A binder at this site on a ketosteroid isomerase-related protein from Pseudomonadota has to cover exposed phenylalanines, methionine and proline while accommodating the arginines and aspartates around them. Oily surfaces favor being buried, whereas charged groups need water or a partner. The design facing this problem is an 84-residue minibinder. All structures and binding effects described here are model predictions, not experimental results.

Target sequence: MTDKLKPRQAMQKLADDISAGRWQDLHMIYSEDTEVRHPQARDQSALLNGRDGLKAHFERFFSTGVSLKATPIHFHDTTDPEVVIGQFTYHGRNGFGMDRFDLEACFIWRVRDGLVIDTTDFLSQPLAPRN

Starting binder: NSPNDVRTPEKKEELKELLRKLAKELAGYMSKEEFDEAMRIVNDPDASEAELMEVSKIIGKAVVKSGKDYGKDMRKVLGFFIFQ

Modelled complex:
Amino acid sequence: MTDKLKPRQAMQKLADDISAGRWQDLHMIYSEDTEVRHPQARDQSALLNGRDGLKAHFERFFSTGVSLKATPIHFHDTTDPEVVIGQFTYHGRNGFGMDRFDLEACFIWRVRDGLVIDTTDFLSQPLAPRN
Amino acid sequence: NSPNDVRTPEKKEELKELLRKLAKELAGYMSKEEFDEAMRIVNDPDASEAELMEVSKIIGKAVVKSGKDYGKDMRKVLGFFIFQ
Repeated sequence: MTDKLKPRQAMQKLADDISAGRWQDLHMIYSEDTEVRHPQARDQSALLNGRDGLKAHFERFFSTGVSLKATPIHFHDTTDPEVVIGQFTYHGRNGFGMDRFDLEACFIWRVRDGLVIDTTDFLSQPLAPRN
Repeated sequence: NSPNDVRTPEKKEELKELLRKLAKELAGYMSKEEFDEAMRIVNDPDASEAELMEVSKIIGKAVVKSGKDYGKDMRKVLGFFIFQ
């Protein structure tokens, strides 16, 4: 792992860490004053500011007991070298009910100086898994 | 119709109604104490999200014990608590 993550590497690190259950330090890939947007969210998570906001978000998300495994990310580079788009699926298991589900993800990330400085993250509601 | 807000008052009430329905259907797979606590919380107009999470855990355990397919309902419950 390099000292400064490129945009693809930053998104891959998120997916890898989530898939391995290493969520407690995920906030550290973001800049101190990062801005993370979830345009589909209807609560305080629609806009998360800073590492503390991301830390609280991940703690809340994973307090459900959910586990996620990311599929390989399909990356789309943009005309801005700081910005990448990634599409992938999380295959999930509910921590209380043991049922399986999928989340479809399309994330637009800006990464500068090795840190995620803003995002626009589209994540589906839990879906019936595909076979 | 509050698009994009999973935690609107309407969505919170929707969750309470779902959990209430599930608790009644799954009462035979809970202790009396679990059922009474679940019903107290889902009928409390001031129930916190943490309390609703506790009810969801009670329901999830009951679903497992029942052996029945509640996947669609449990995905709705999960959707309330996860956000992006």

The starting binder meets the target mainly through its third and fourth helices, which gather around the target's Phe96. Each mutant is made from the best design so far, called the template, and is compared with it. All changes are in the binder.

Q: What happens with leucine in place of Lys11 and glutamate in place of Arg75?

A: The predicted effect is positive, and this mutant becomes the template. In the first helix, Lys11 had no lasting contact, whereas leucine rests against the target's Arg42 and Asp43. In the fourth, Glu75 gives up the target's Phe101 but gains Met98 and a hydrogen bond to the Ala128 backbone. The binder also shifts, and its Glu14 forms a salt bridge with the target's Arg42. This mutant alone cannot tell us which change helps.

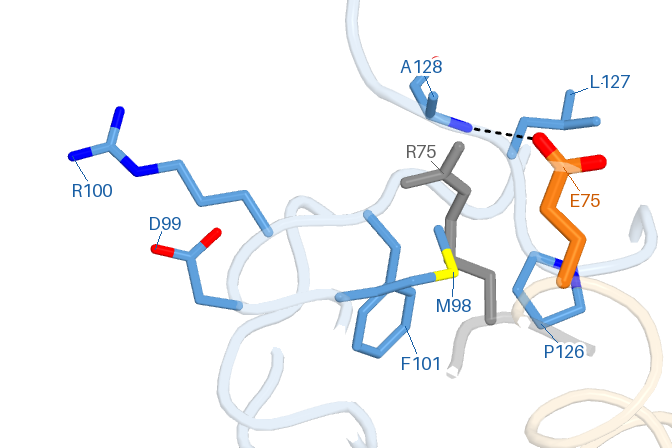
Glutamate (new, orange) in place of Arg75 (old, gray), with the target's Met98, Phe101 and Pro126 to Ala128 in blue. Only one of the repeated predictions is pictured each time, with dashes for its possible hydrogen bonds; the discussion ignores those that don't recur across predictions.

Q: And with arginine back in place of Glu75?

A: This comes out ahead in the prediction and is carried forward. Arg75 again lies against the target's Phe101 and Pro126 to Ala128, where its long chain and flat end probably fit better. The template now differs from the start only by Leu11, so leucine accounts for the earlier gain.

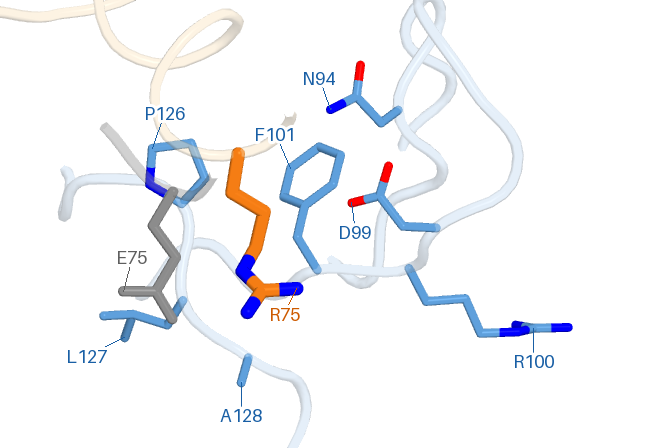
Arginine in place of Glu75, beside the target's Phe101 and Pro126 to Ala128.

Q: How does the binder fare with phenylalanine in place of Met74 and asparagine in place of Gly79?

A: It is a far poorer predicted binder, and no reliable bound arrangement emerges. Both positions are in the fourth helix, where Met74 lay against the target's Phe96 and Gly79 grazed Gln125 and Pro126. A rigid ring may fit badly where flexible methionine sat, but either change could be responsible.

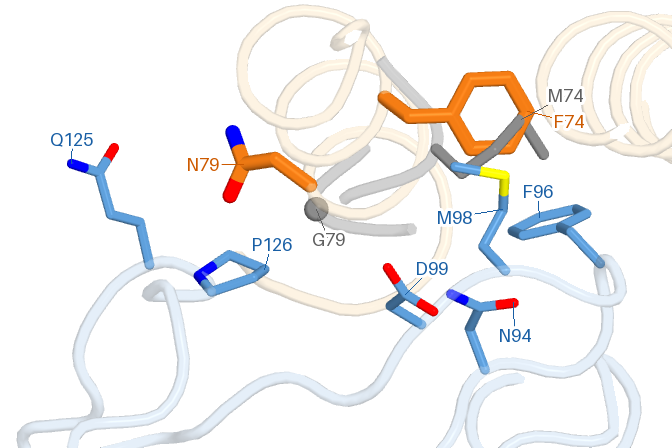
Phenylalanine in place of Met74 and asparagine in place of Gly79, near the target's Asn94, Phe96, Gln125 and Pro126.

Q: What about leucine in place of Phe81?

A: It is expected to hurt. Phe81, late in the fourth helix, spans the target's Thr64 and Phe96, while leucine reaches only Phe96. The binder's Leu78 also loses touch with Phe96, suggesting that the broad ring supports the packing around it.

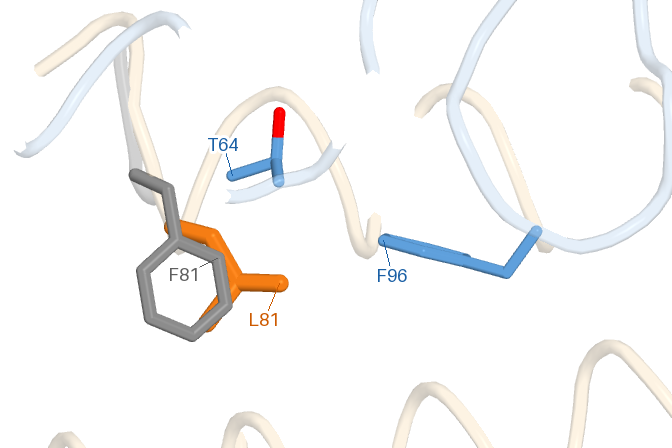
Leucine in place of Phe81, with the target's Thr64 and Phe96.

Q: Suppose glutamine goes in place of both Glu10 and Arg75?

A: The mutant falls behind in the prediction. Position 10, in the first helix, has no stable contact either way. Gln75 hydrogen-bonds to the target's Pro126 backbone and touches Met98, but loses Phe101, Leu127 and Ala128. That loss is the likelier cause, although the changes are not separated.

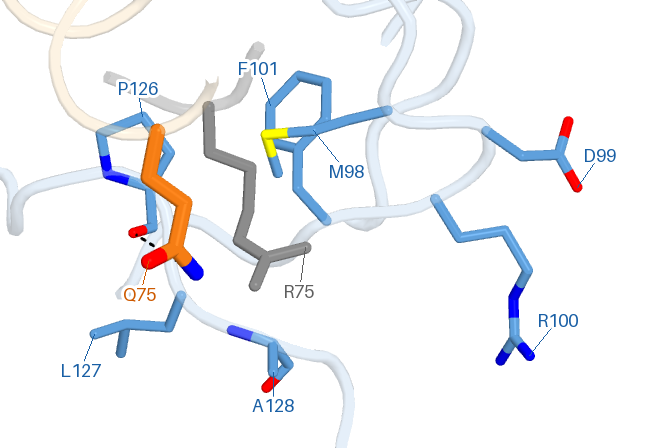
Glutamine in place of Arg75, near the target's Met98, Phe101 and Pro126.

Q: What does tyrosine in place of Lys61 do?

A: The predicted effect is negative. Neither side chain at this third-helix position holds a contact with the target, and the binder's Phe83 gains one with the target's Ala41. The contacts do not explain the result.

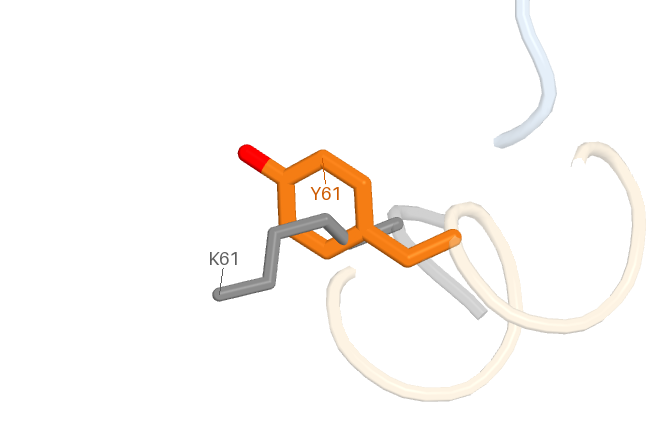
Tyrosine in place of Lys61, with no target residue near enough to be drawn.

Q: How about aspartate in place of Gly79?

A: This is a poorer predicted binder. Glycine skimmed the target's Gln125 and Pro126, and aspartate only skims Pro126, plausibly bringing a charge to the interface without a partner. Farther away, the binder's Leu11 loses the target's Arg42 and Asp43.

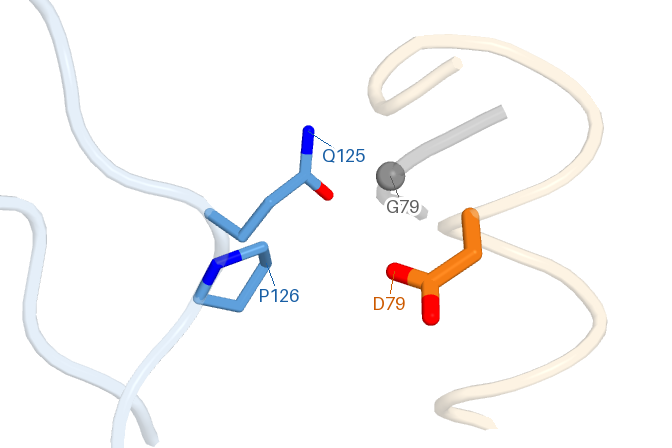
Aspartate in place of Gly79, beside the target's Gln125 and Pro126.

Q: What follows from tyrosine in place of Phe83?

A: The prediction is essentially unchanged, and the template stays. In the binder's tail, phenylalanine touched the target's His38 and Leu123, and tyrosine keeps only Leu123. The added hydroxyl finds no steady hydrogen bond to the target.

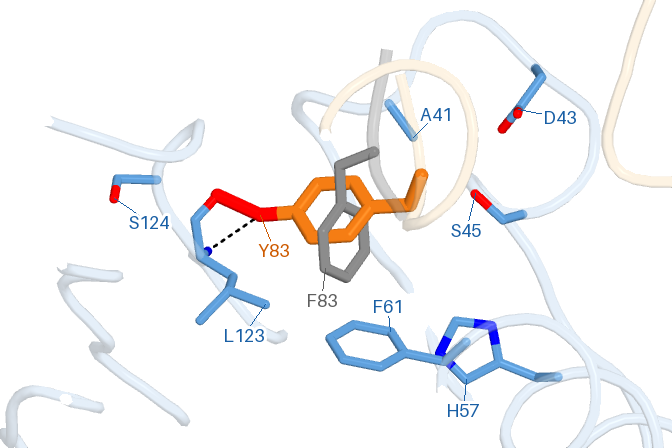
Tyrosine in place of Phe83, near the target's Ala41, His57, Phe61 and Leu123.

Q: What of proline in place of Arg75 with methionine in place of Leu78?

A: The predicted effect is strongly negative, with no dependable placement on the target. Arg75 covered the target's Phe101 and Pro126 to Ala128, while Leu78 nestled among Thr64, Asn94, Phe96, Phe101 and Pro126. Proline lacks a backbone NH and may disrupt the fourth helix, though methionine could share the blame.

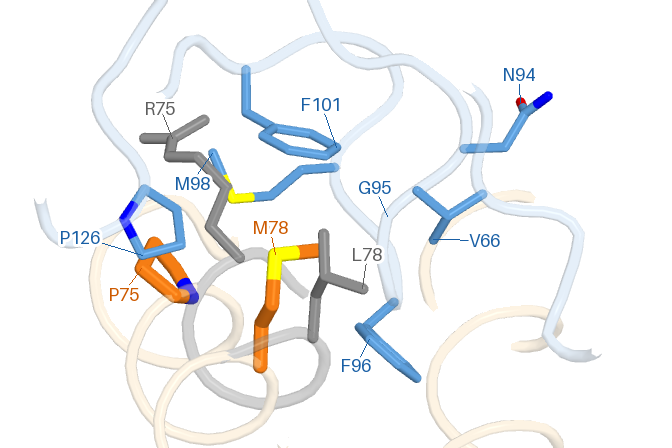
Proline in place of Arg75 and methionine in place of Leu78, near the target's Asn94, Phe96, Phe101 and Pro126.

Q: How does lysine in place of Met74 fare?

A: It comes out far behind in the prediction, and its position on the target is uncertain. Met74 lay against the target's Phe96, with its backbone hydrogen-bonded to Asn94. Lysine is similarly flexible, but burying its charged tip there is probably costly.

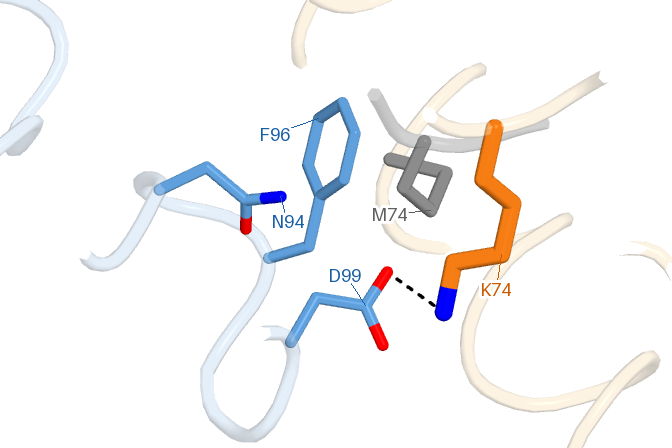
Lysine in place of Met74, near the target's Asn94, Phe96 and Asp99.

Q: And lysine in place of Arg75?

A: This is expected to hurt badly. Lysine touches only the target's Met98, abandoning Phe101 and Pro126 to Ala128. Since the positive charge is retained, arginine's advantage seems to lie in its reach and flat guanidinium group. Glutamate and glutamine also missed Phe101, but they at least kept Pro126.

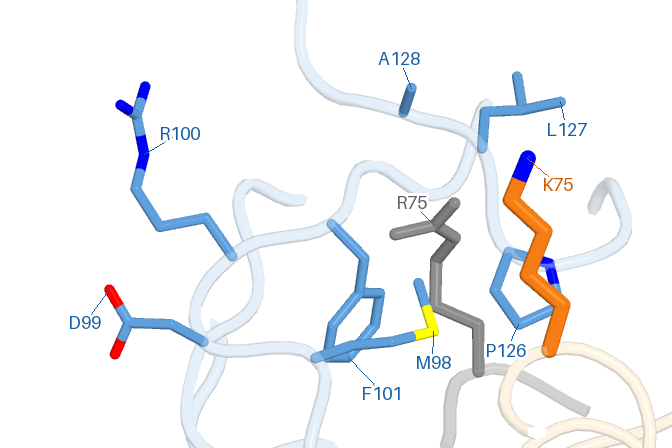
Lysine in place of Arg75, with the target's Met98, Phe101 and Pro126 to Ala128.

Q: What results from methionine in place of Arg7 and tryptophan in place of Gly79?

A: The mutant is a better predicted binder and becomes the template. Position 7, in the opening loop, trades a salt bridge with the target's Asp43 for glancing contact with Asp43 and Arg60. Tryptophan lies against the target's Gln125 and Pro126, which glycine hardly reached. The binder's Glu49 also gains a salt bridge with the target's Arg60. An aromatic ring against proline is a plausible source of the gain, but neither change is tested alone.

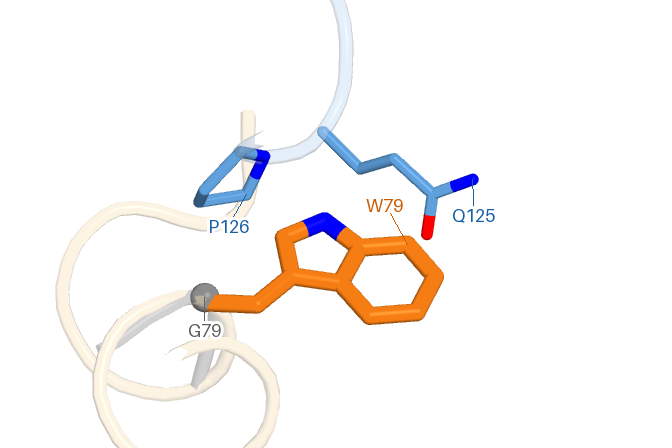
Tryptophan in place of Gly79, with the target's Gln125 and Pro126.

Q: What about leucine in place of Val63 and alanine in place of Ile82?

A: Together they are expected to hurt. Position 63, in the third helix, only brushes the target's Gly97 with either side chain. Ile82, in the fourth, reached the target's Phe61 and Leu103, while alanine keeps just Phe61. The loss of nonpolar bulk is the more likely, though unproven, cause.

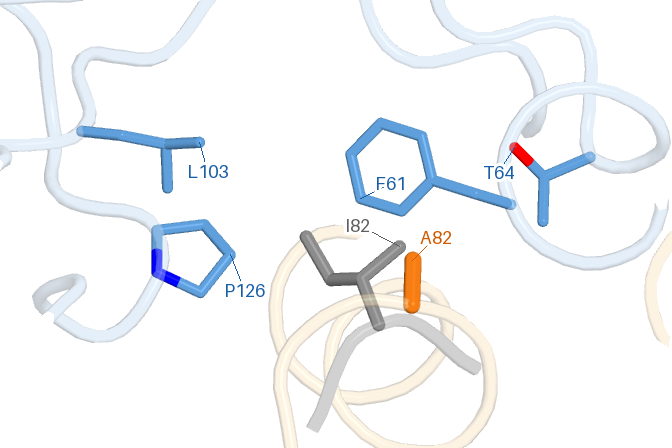
Alanine in place of Ile82, near the target's Phe61 and Leu103.

Q: What happens with leucine in place of Met53 and asparagine in place of Phe83?

A: The prediction comes out about level, so neither is kept. Leucine preserves methionine's third-helix contacts with the target's Ser63, Thr64 and Phe96, as a similarly sized nonpolar residue might. Phe83 only grazed the target's Ala41 and Ser45 in this template, and asparagine's contacts are also faint.

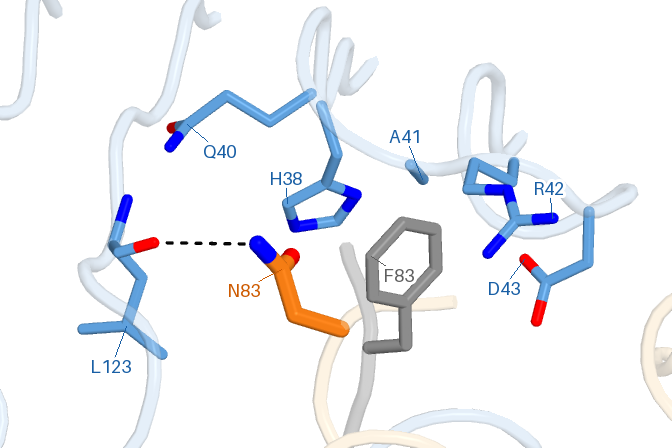
Asparagine in place of Phe83, near the target's His38, Gln40, Ala41 and Leu123.

Q: And lysine in place of Val64, again with asparagine in place of Phe83?

A: The predicted effect is roughly neutral, and the template stands. Position 64, in the third helix, loses its hold on the target's Gly97 and Met98, while Asn83 hydrogen-bonds to the target's Leu123 backbone. The changes may offset each other, or both may matter little.

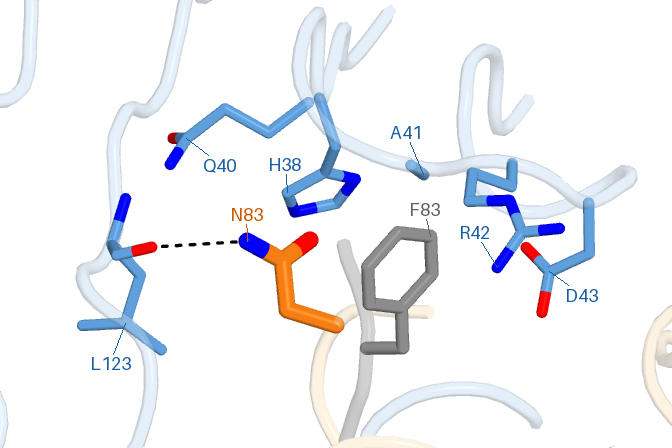
Asparagine in place of Phe83, beside the target's Ala41, Arg42 and Leu123.

Q: What does methionine in place of Glu49 do?

A: It gives a poorer predicted binder. Glu49, in the third helix, formed a salt bridge with the target's Arg60, whereas uncharged methionine makes no lasting contact. The binder's Phe80 also loses its backbone hydrogen bond to that arginine, so the acid probably helps hold it in position.

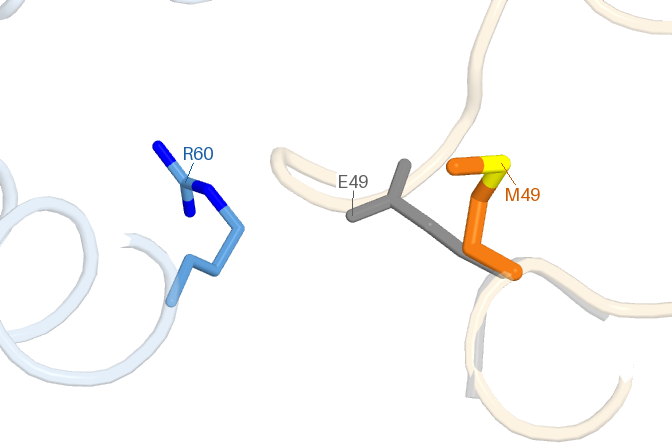
Methionine in place of Glu49, with the target's Arg60.

The best design overall carries methionine in place of Arg7, leucine in place of Lys11 and tryptophan in place of Gly79. It comes out far ahead of the start in the prediction, and its interface is modelled with confidence.

Final binder: NSPNDVMTPELKEELKELLRKLAKELAGYMSKEEFDEAMRIVNDPDASEAELMEVSKIIGKAVVKSGKDYGKDMRKVLWFFIFQ

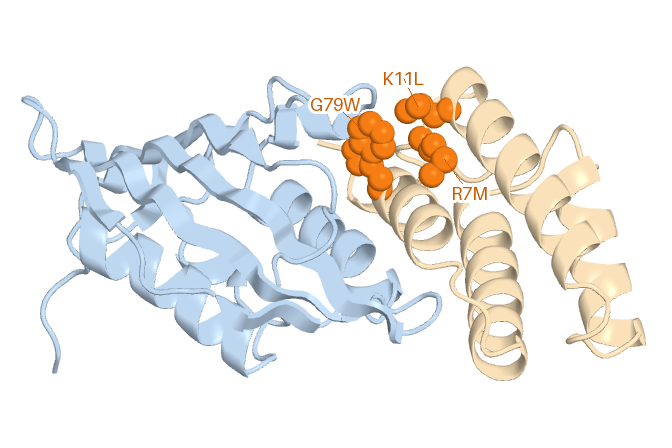
The final complex, with the target pale blue, the binder pale orange and the side chains that differ from the start as orange spheres.

Q: What does this target want from a binder?

A: The predictions favor nonpolar packing around the target's Phe96, supplied by the binder's Met53, Met74, Val77, Leu78 and Phe81, with Ile82 against the target's Phe61 and Leu103. They favor arginine at binder position 75, where it covers the target's Phe101 and Pro126 and, in the final design, pairs with Asp99. Leucine suits position 11, and glutamate at 49 complements the target's Arg60. Tryptophan at 79 looks favorable, though only tested alongside Met7, while position 83 appears tolerant.

The predictions argue against lysine at 74, aspartate at 79, tyrosine at 61, shrinking Phe81 and replacing Arg75, even with another positive residue. Evidence against proline in the fourth helix or a small residue at 82 is weaker, because each came with a second change.